Mutating a nanobody against a bacterial DUF2249 protein

The starting design is a nanobody (VHH) that sits with its framework face and CDR loops against a helix of the target, a bacterial DUF2249 domain-containing protein. All structures and outcomes here are model predictions, and none has been checked by experiment.

Target sequence: MSDTEQVLDVRNEPPFRRHELIFRTYQALQPGEGFLLVNDHDPKPLYYQFSAEHAGEFTWDYVETGPDVWRVRIGRTAP

Starting nanobody: QVQLVESGGGLVQAGGSLRLSCAASGRISSNAIMGWFRQAPGKEREFVAVVFWGDGSTDYAHSVKGRFTISRDNAKNTVYLQMNSLKPEDTAVYYCAVIERPGRGFHRVYWGQGTQVTVSS

Backbone model:
């Protein structure tokens, strides 16, 4: 069984596609699963979006905080 | 329970201004965030602005920074969104929200009914 963490690197994606890709990746998670978002800036607006739309359902852990590379582990809570 | 009532929406010419208000009934926790989200036709709801209820700090979406200002009146449990230099792209239903205990695995979110903002060119 693979224990490789899913990585979603959006730095090479046009900004208008990043939101859709991130939310699609999140929606595909099983409870207790997560992925590592890699971005070229602080995705703080996304954190507010998750807080409003997925309250009580997600986790958010900064792994690297810039200045050039931002890594955030985004997960779906287990039941 | 918290109920939210938005007001201040309407039709305005591009370059104009509007001020939205959102009054909350009930107590707002000091660790809550209160603010505004918007949904344009055919698009997902997006973050606009928030104020942290405890210390009054604010944050904004990139697309509105410098044009919109969020403020609060703690005594009235009310937030305001001053929208200046409005563009047709700002046309949306604006929703007020209260998000309790953000960033924890336990949240409660309360939404208002929304208020329409239409910016004509």
């Amino acid at each position: 069984m693979s224990d490789t963490e899913q990585v979603l690197d959006v730095r090479n994606e046009p900004p208008f596609r990043r939101h859709e890709l991130i939310f699609r990746t999140y929606q595909a998670l099983q409870p207790g699963e997560g992925f590592l978002l890699v971005n070229d800036h602080d995705p703080k607006p996304l954190y507010y979006q998750f807080s409003a739309e997925h309250a009580g359902e997600f986790t958010w852990d900064y792994v690297e905080t810039g200045p050039d590379v931002w890594r955030v582990r985004i997960g779906r809570t287990a039941p | 329970q918290v109920q939210l009532v938005e007001s201040g929406g309407g039709l305005v010419q591009a370059g104009g201004s509007l001020r939205l208000s959102c009054a909350a009934s009930g107590r707002i926790s000091s660790n809550a965030i209160m603010g505004w989200f918007r949904q344009a036709p055919g698009k997902e709801r997006e973050f606009v602005a928030v104020v942290f209820w405890g210390d009054g700090s604010t944050d904004y979406a990139h697309s509105v920074k410098g044009r919109f200002t969020i403020s609060r009146d703690n005594a009235k449990n009310t937030v305001y969104l001053q929208m200046n230099s409005l563009k047709p792209e700002d046309t949306a239903v604006y929703y007020c929200a209260v998000i309790e205990r953000p960033g924890r695995g336990f949240h409660r979110v309360y939404w208002g009914q929304g208020t329409q903002v239409t910016v004509s060119s």

Numbering runs sequentially along each chain, without an antibody scheme. Binder residues I33, F37, F47, V50, F52 and D59 gather around target Y48, and D59 also hydrogen-bonds to it. Binder F37, I99, V109 and W111 cover target A52, while framework R45 forms a salt bridge with target E53. From CDR3, H107 reaches target A55 and F58. Each variant is made from the current lead and compared with it, beginning with this design.

Variant 1. What does P102→G in CDR3 do?

Result: It is predicted to be harmless, and the lead is unchanged. Proline only grazes target Y47, and glycine makes no lasting contact, so there seems to be little to lose here in this design.

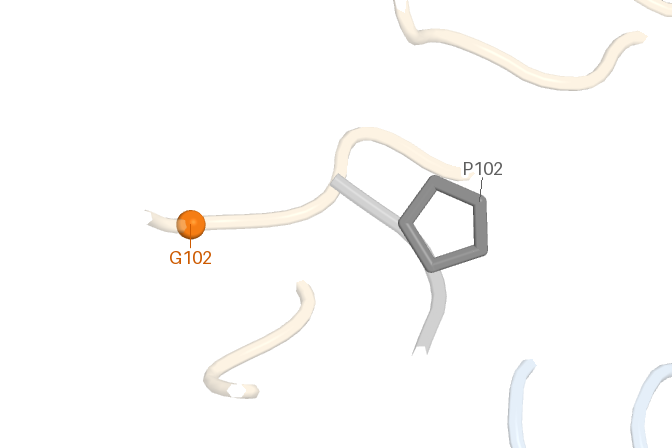
P102→G, with the old binder overlaid on the new pose and no target residue near enough to draw; close-ups show old side chains in gray, new ones in orange and target residues in blue. Each close-up shows one of several predicted models, with close polar atoms joined by dashes; a bond that most other predictions lack is treated as absent in the text.

Variant 2. How does I99→E + G105→S, both in CDR3, fare?

Result: The pair ranks worse and is dropped. I99 rests on target S51 and A52, whereas G105 just brushes target G56, and the variant cannot be placed reliably. Burying a charge against the helix is a plausible cause, though the serine may contribute.

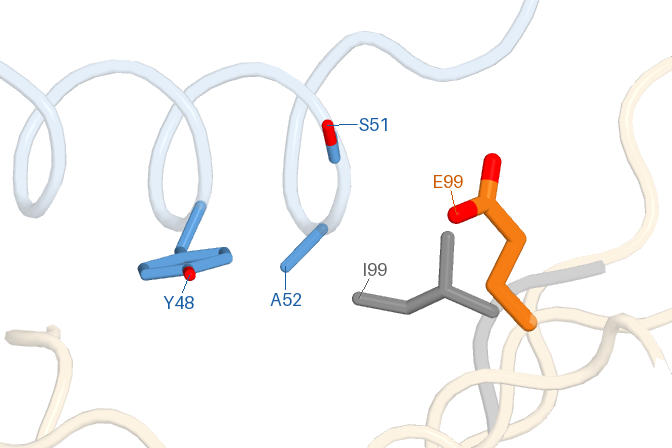
I99→E overlaid on the earlier pose, beside target Y48, S51 and A52.

Variant 3. What happens with G54→D in CDR2 + P102→L in CDR3?

Result: This variant is predicted to bind worse, so the lead stays. Its position on the target becomes uncertain, although binder G54 has no stable contact and P102 only skims target Y47. The contacts do not explain the loss.

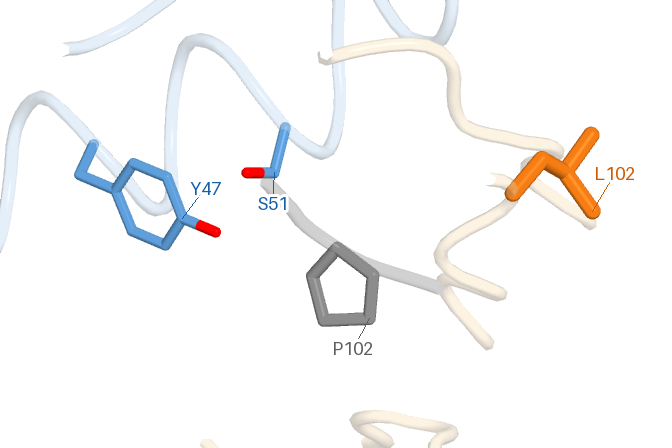
P102→L overlaid on the earlier pose, near target Y47 and S51.

Variant 4. What is the effect of I99→N alone?

Result: The mutation is predicted to be harmful and is not kept. With a polar amide in place of the hydrocarbon covering target S51 and A52, no dependable binding mode emerges. This patch probably prefers a nonpolar partner even to an uncharged polar one.

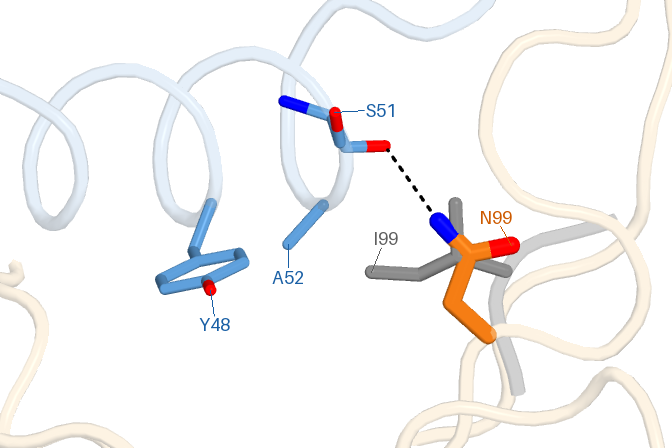
I99→N with target Y48, S51 and A52.

Variant 5. Does A32→S in CDR1 change anything?

Result: It ranks about level with the current lead, which stays. Neither alanine nor serine holds a contact with the target, so the added hydroxyl apparently has nothing there to help or hinder.

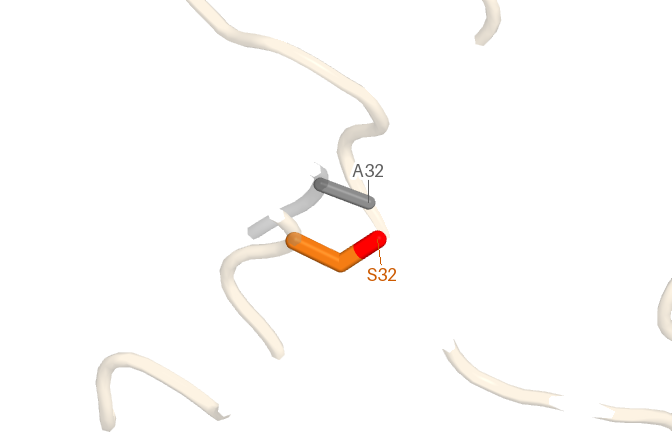
A32→S, with no target residue near enough to draw.

Variant 6. How does I99→T compare?

Result: Threonine ranks worse and is set aside. It shares isoleucine's branched shape but is shorter and carries a hydroxyl, and the pose is again doubtful. Branching alone seems insufficient to cover target S51 and A52.

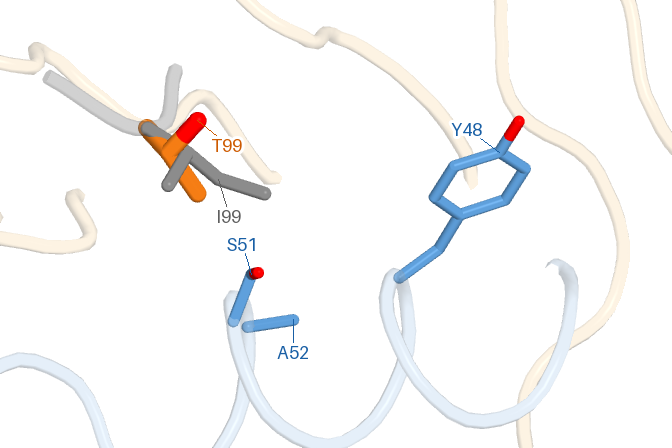
I99→T with target Y48, S51 and A52.

Variant 7. What comes of F52→Y in CDR2 + H107→N in CDR3?

Result: The pair ranks better and becomes the current lead. Binder Y52 keeps the ring contact with target Y48 and adds a hydrogen bond to it. N107 trades histidine's packing on target A55 and F58 for a hydrogen bond to target Y47.

Elsewhere, binder F106 settles on target T77, while I33 leaves target Y48, and I99 and V109 leave target A52. Pairing polar groups with the two target tyrosines may outweigh the lost packing, but neither mutation can be credited separately.

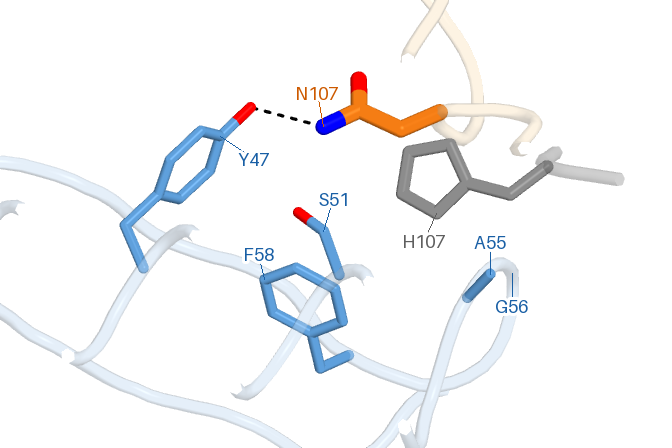
H107→N among target Y47, S51, A55, G56 and F58.

Variant 8. Where does I99→S + F106→N, both in CDR3, land?

Result: It ranks far worse and is discarded. In the lead, I99 lies against target S51 and F106 against target G56 and T77. Both become smaller and polar, and no trustworthy pose remains. The loss fits the earlier results at binder position 99, though N106 may add to it.

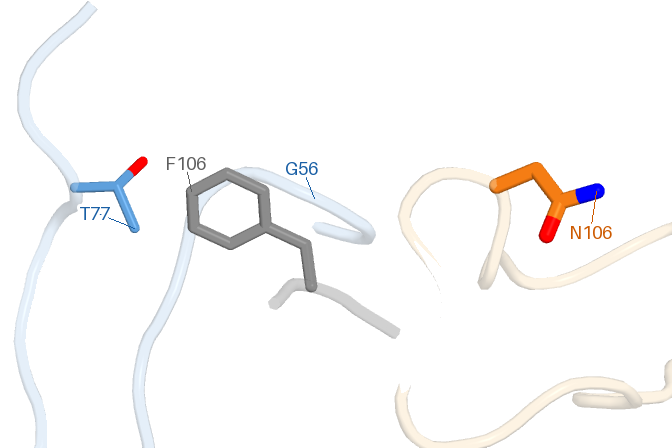
F106→N overlaid on the earlier pose, beside target G56 and T77.

Variant 9. What about D59→Y in CDR2 + F106→Y in CDR3?

Result: Predicted binding is far worse, and the lead holds. Binder D59 both touches and hydrogen-bonds to target Y48, and a bulky ring may not fit in its place. The other mutation adds a hydroxyl to the ring lying on target G56 and T77. With the variant's placement unresolved, either could be responsible.

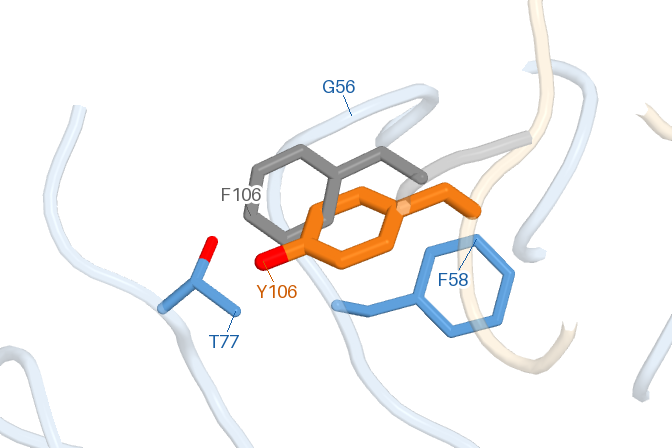
F106→Y with target G56, F58 and T77.

Variant 10. How does F106→W + N107→G in CDR3 perform?

Result: The pair is predicted to be harmless, but does not replace the lead. W106 only brushes target G56, and G107 gives up the hydrogen bond to target Y47 for faint contact with target A55 and G56. Meanwhile, the backbone of binder P102 bonds to target Y47 and I33 returns to target Y48, which may compensate.

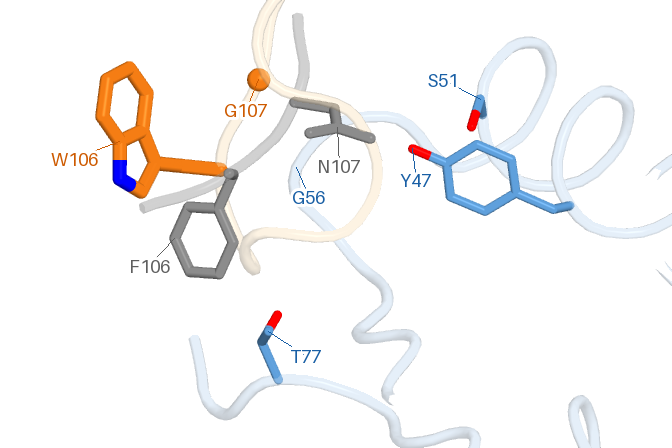
N107→G and F106→W with target Y47, S51, G56 and T77.

Variant 11. What does D59→Y do when joined by V109→I in CDR3?

Result: This combination ranks far worse and is rejected. It removes the carboxylate bonded to target Y48 and enlarges the side chain resting on target A55, leaving no convincing pose. D59→Y is now common to two large losses, which casts suspicion on it without isolating it.

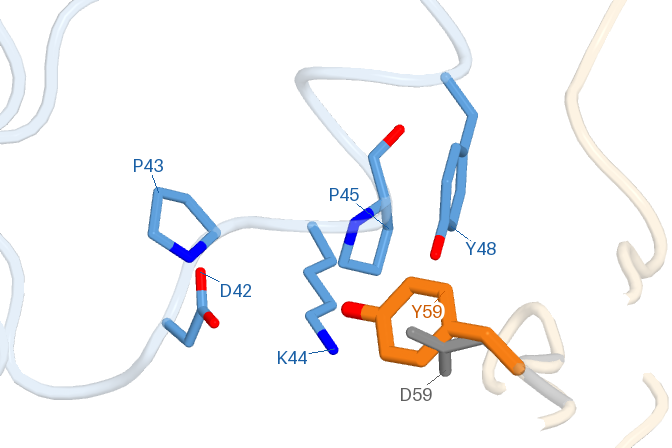
D59→Y overlaid on the earlier pose, near target D42, P43, K44, P45 and Y48.

Variant 12. What follows from D59→E + V109→F?

Result: The variant is predicted to bind far worse, so neither mutation is kept. Its docking is uncertain even though the negative charge survives. Glutamate may be too long to reproduce the bond to target Y48, or phenylalanine may crowd target A55.

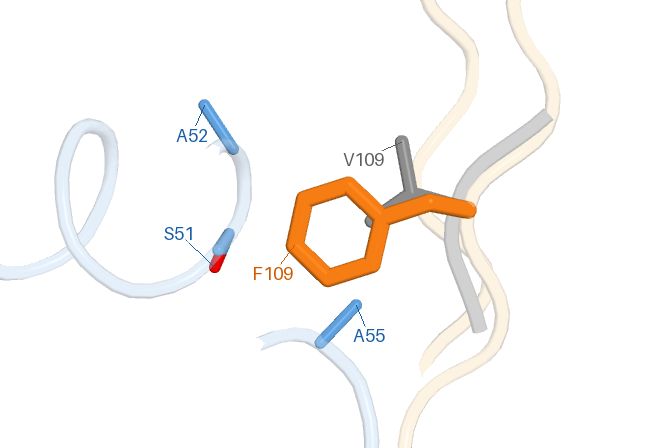
V109→F overlaid on the earlier pose, beside target S51, A52 and A55.

Variant 13. How does D59→I + R101→D in CDR3 turn out?

Result: It ranks far below the lead and goes no further. Isoleucine cannot supply aspartate's hydrogen bond to target Y48, and the second mutation reverses the charge of a residue at the fringe of target Y47. No reliable arrangement is found, consistent with a need for D59, though the charge reversal may also matter.

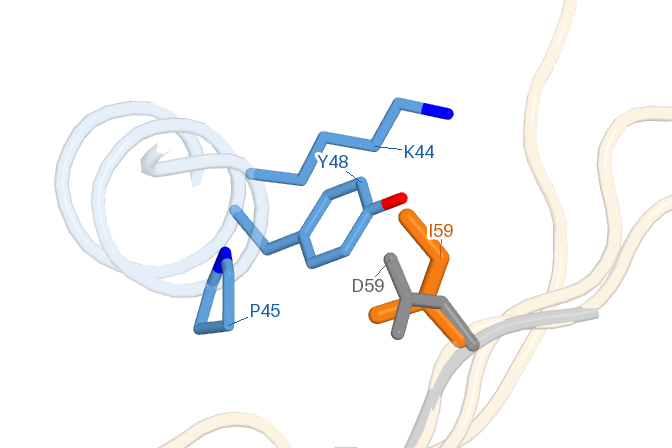
D59→I overlaid on the earlier pose, near target K44, P45 and Y48.

Variant 14. What does V50→L in CDR2 do?

Result: Leucine is predicted to be harmful, and valine stays. Binder V50 sits against target Y48, and the replacement leaves the pose in doubt. Both side chains are nonpolar, so leucine's greater length or different branching probably fits this cluster poorly.

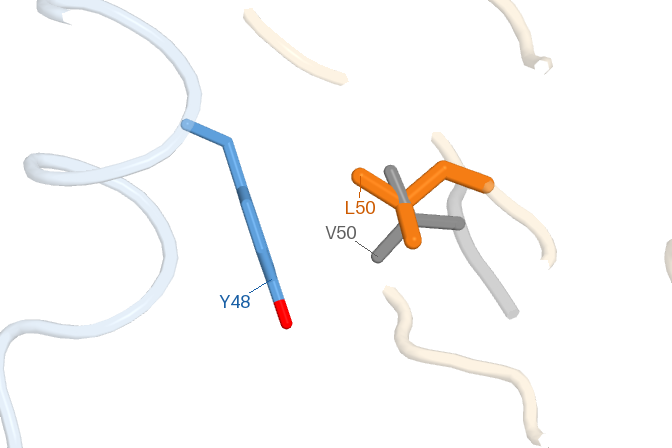
V50→L beside target Y48.

Variant 15. What is the outcome of Y52→W in CDR2 + F106→R in CDR3?

Result: The pair ranks far better and becomes the current lead. Binder W52 retains both packing and hydrogen bonding with target Y48, and its larger ring also reaches target K44. R106 still lies along target G56 and T77 but adds a hydrogen bond to the G56 backbone.

The backbone of binder G103 also gains a bond to target Y47, while F37 loses touch with target Y48. Each new side chain offers a broad surface and a hydrogen-bond donor, which may explain the gain, though their shares are unknown.

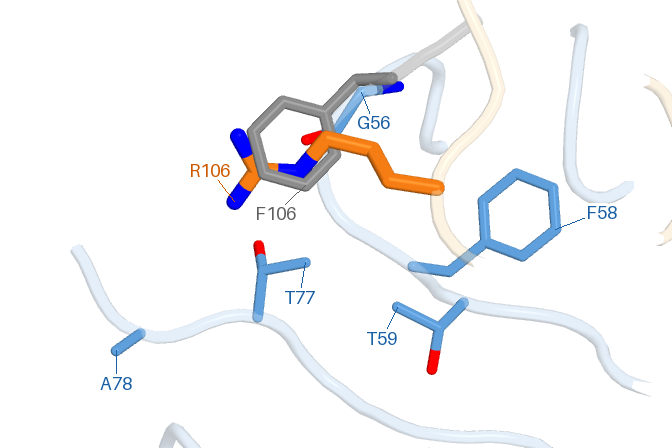
F106→R with target G56, F58, T59, T77 and A78.

Variant 16. What happens with R101→G in CDR3?

Result: The mutation is predicted to be helpful, and this variant takes over as the current lead. Arginine and glycine alike make only marginal contact with target Y47, so the effect is probably indirect. Binder I33 now packs against target Y47 and Y48, and F37 regains target Y48.

In CDR3, G103 loses its backbone bond to target Y47, and R104 and G105 lose theirs to target W60. Glycine's flexibility may let the loop resettle and the neighboring nonpolar residues close in.

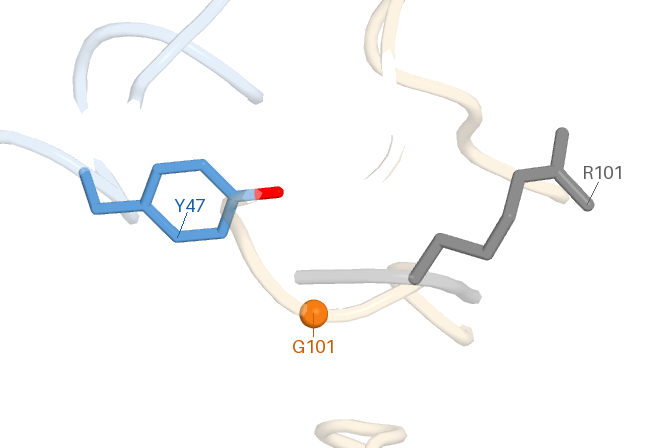
R101→G beside target Y47.

Variant 17. How does P102→R + R106→M, both in CDR3, fare?

Result: It ranks far worse, and the lead is retained. In this lead, P102 nestles against target Y47, W60 and Y62, whereas arginine finds no stable contact there. R106 hydrogen-bonds to target T77 and the backbones of target G56 and A78. Methionine cannot make those side-chain bonds, and instead touches target S51 and bonds backbone to backbone with target G56.

The pose shifts, taking binder I33 off target Y47 and W52 off target K44. Either mutation could drive the loss. Proline's contacts here also warn that its dispensability in the starting design may not carry over.

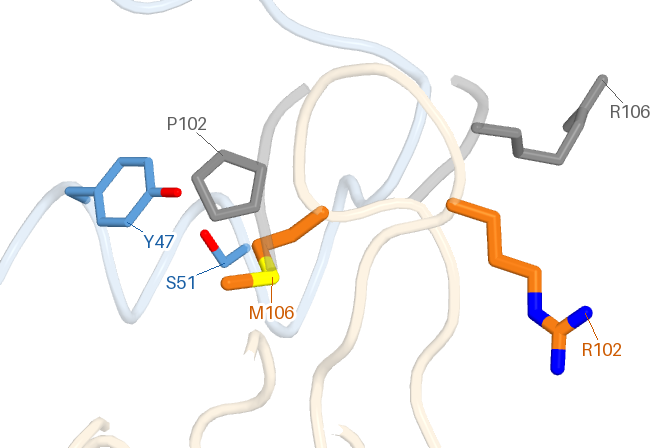
R106→M and P102→R, with the old binder overlaid on the new pose, near target Y47 and S51.

The best design overall is variant 16, which carries F52→W + R101→G + F106→R + H107→N. It ranks far better than the start, and its interface is predicted with confidence.

Final nanobody: QVQLVESGGGLVQAGGSLRLSCAASGRISSNAIMGWFRQAPGKEREFVAVVWWGDGSTDYAHSVKGRFTISRDNAKNTVYLQMNSLKPEDTAVYYCAVIEGPGRGRNRVYWGQGTQVTVSS

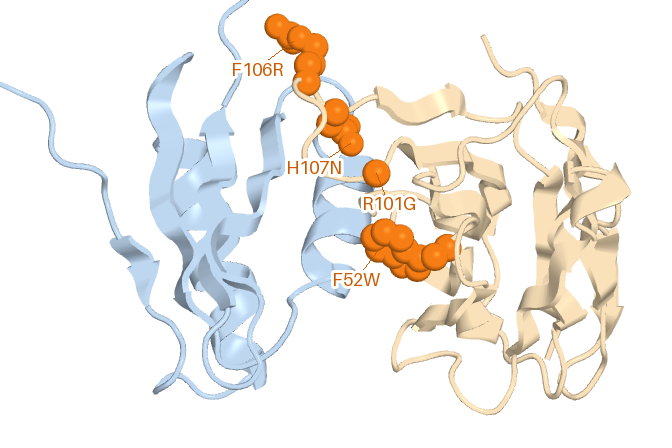
The whole final complex, with the target in pale blue, the binder in pale orange and side chains that differ from the start as orange spheres.

For this target, the predictions favor a close-fitting collar around its Y48, built from binder I33, F37, F47, V50, W52 and D59. Position 50 prefers valine to leucine, and position 52 suits an aromatic ring that can also hydrogen-bond. Aspartate at 59 bonds to target Y48 and, in the final design, forms a salt bridge with target K44. Every variant replacing it ranks far worse, although each carries a second mutation.

Along the target helix, the predictions favor nonpolar cover for S51, A52 and A55, supplied by binder I99, V109, F37 and W111. In CDR3, they favor glycine over arginine at 101, with proline at 102 against target Y47, W60 and Y62. Arginine at 106 suits the polar groups of the target loops at G56, T77 and A78. Asparagine at 107 hydrogen-bonds to target Y47, S51 and G56, though the pairing of W106 with G107 is tolerated in an earlier lead.

The changes the predictions most clearly disfavor are polar residues at binder position 99 and leucine at 50. Replacing D59, enlarging V109 and removing P102 or R106 from the final design also look risky, on the weaker evidence of paired mutations.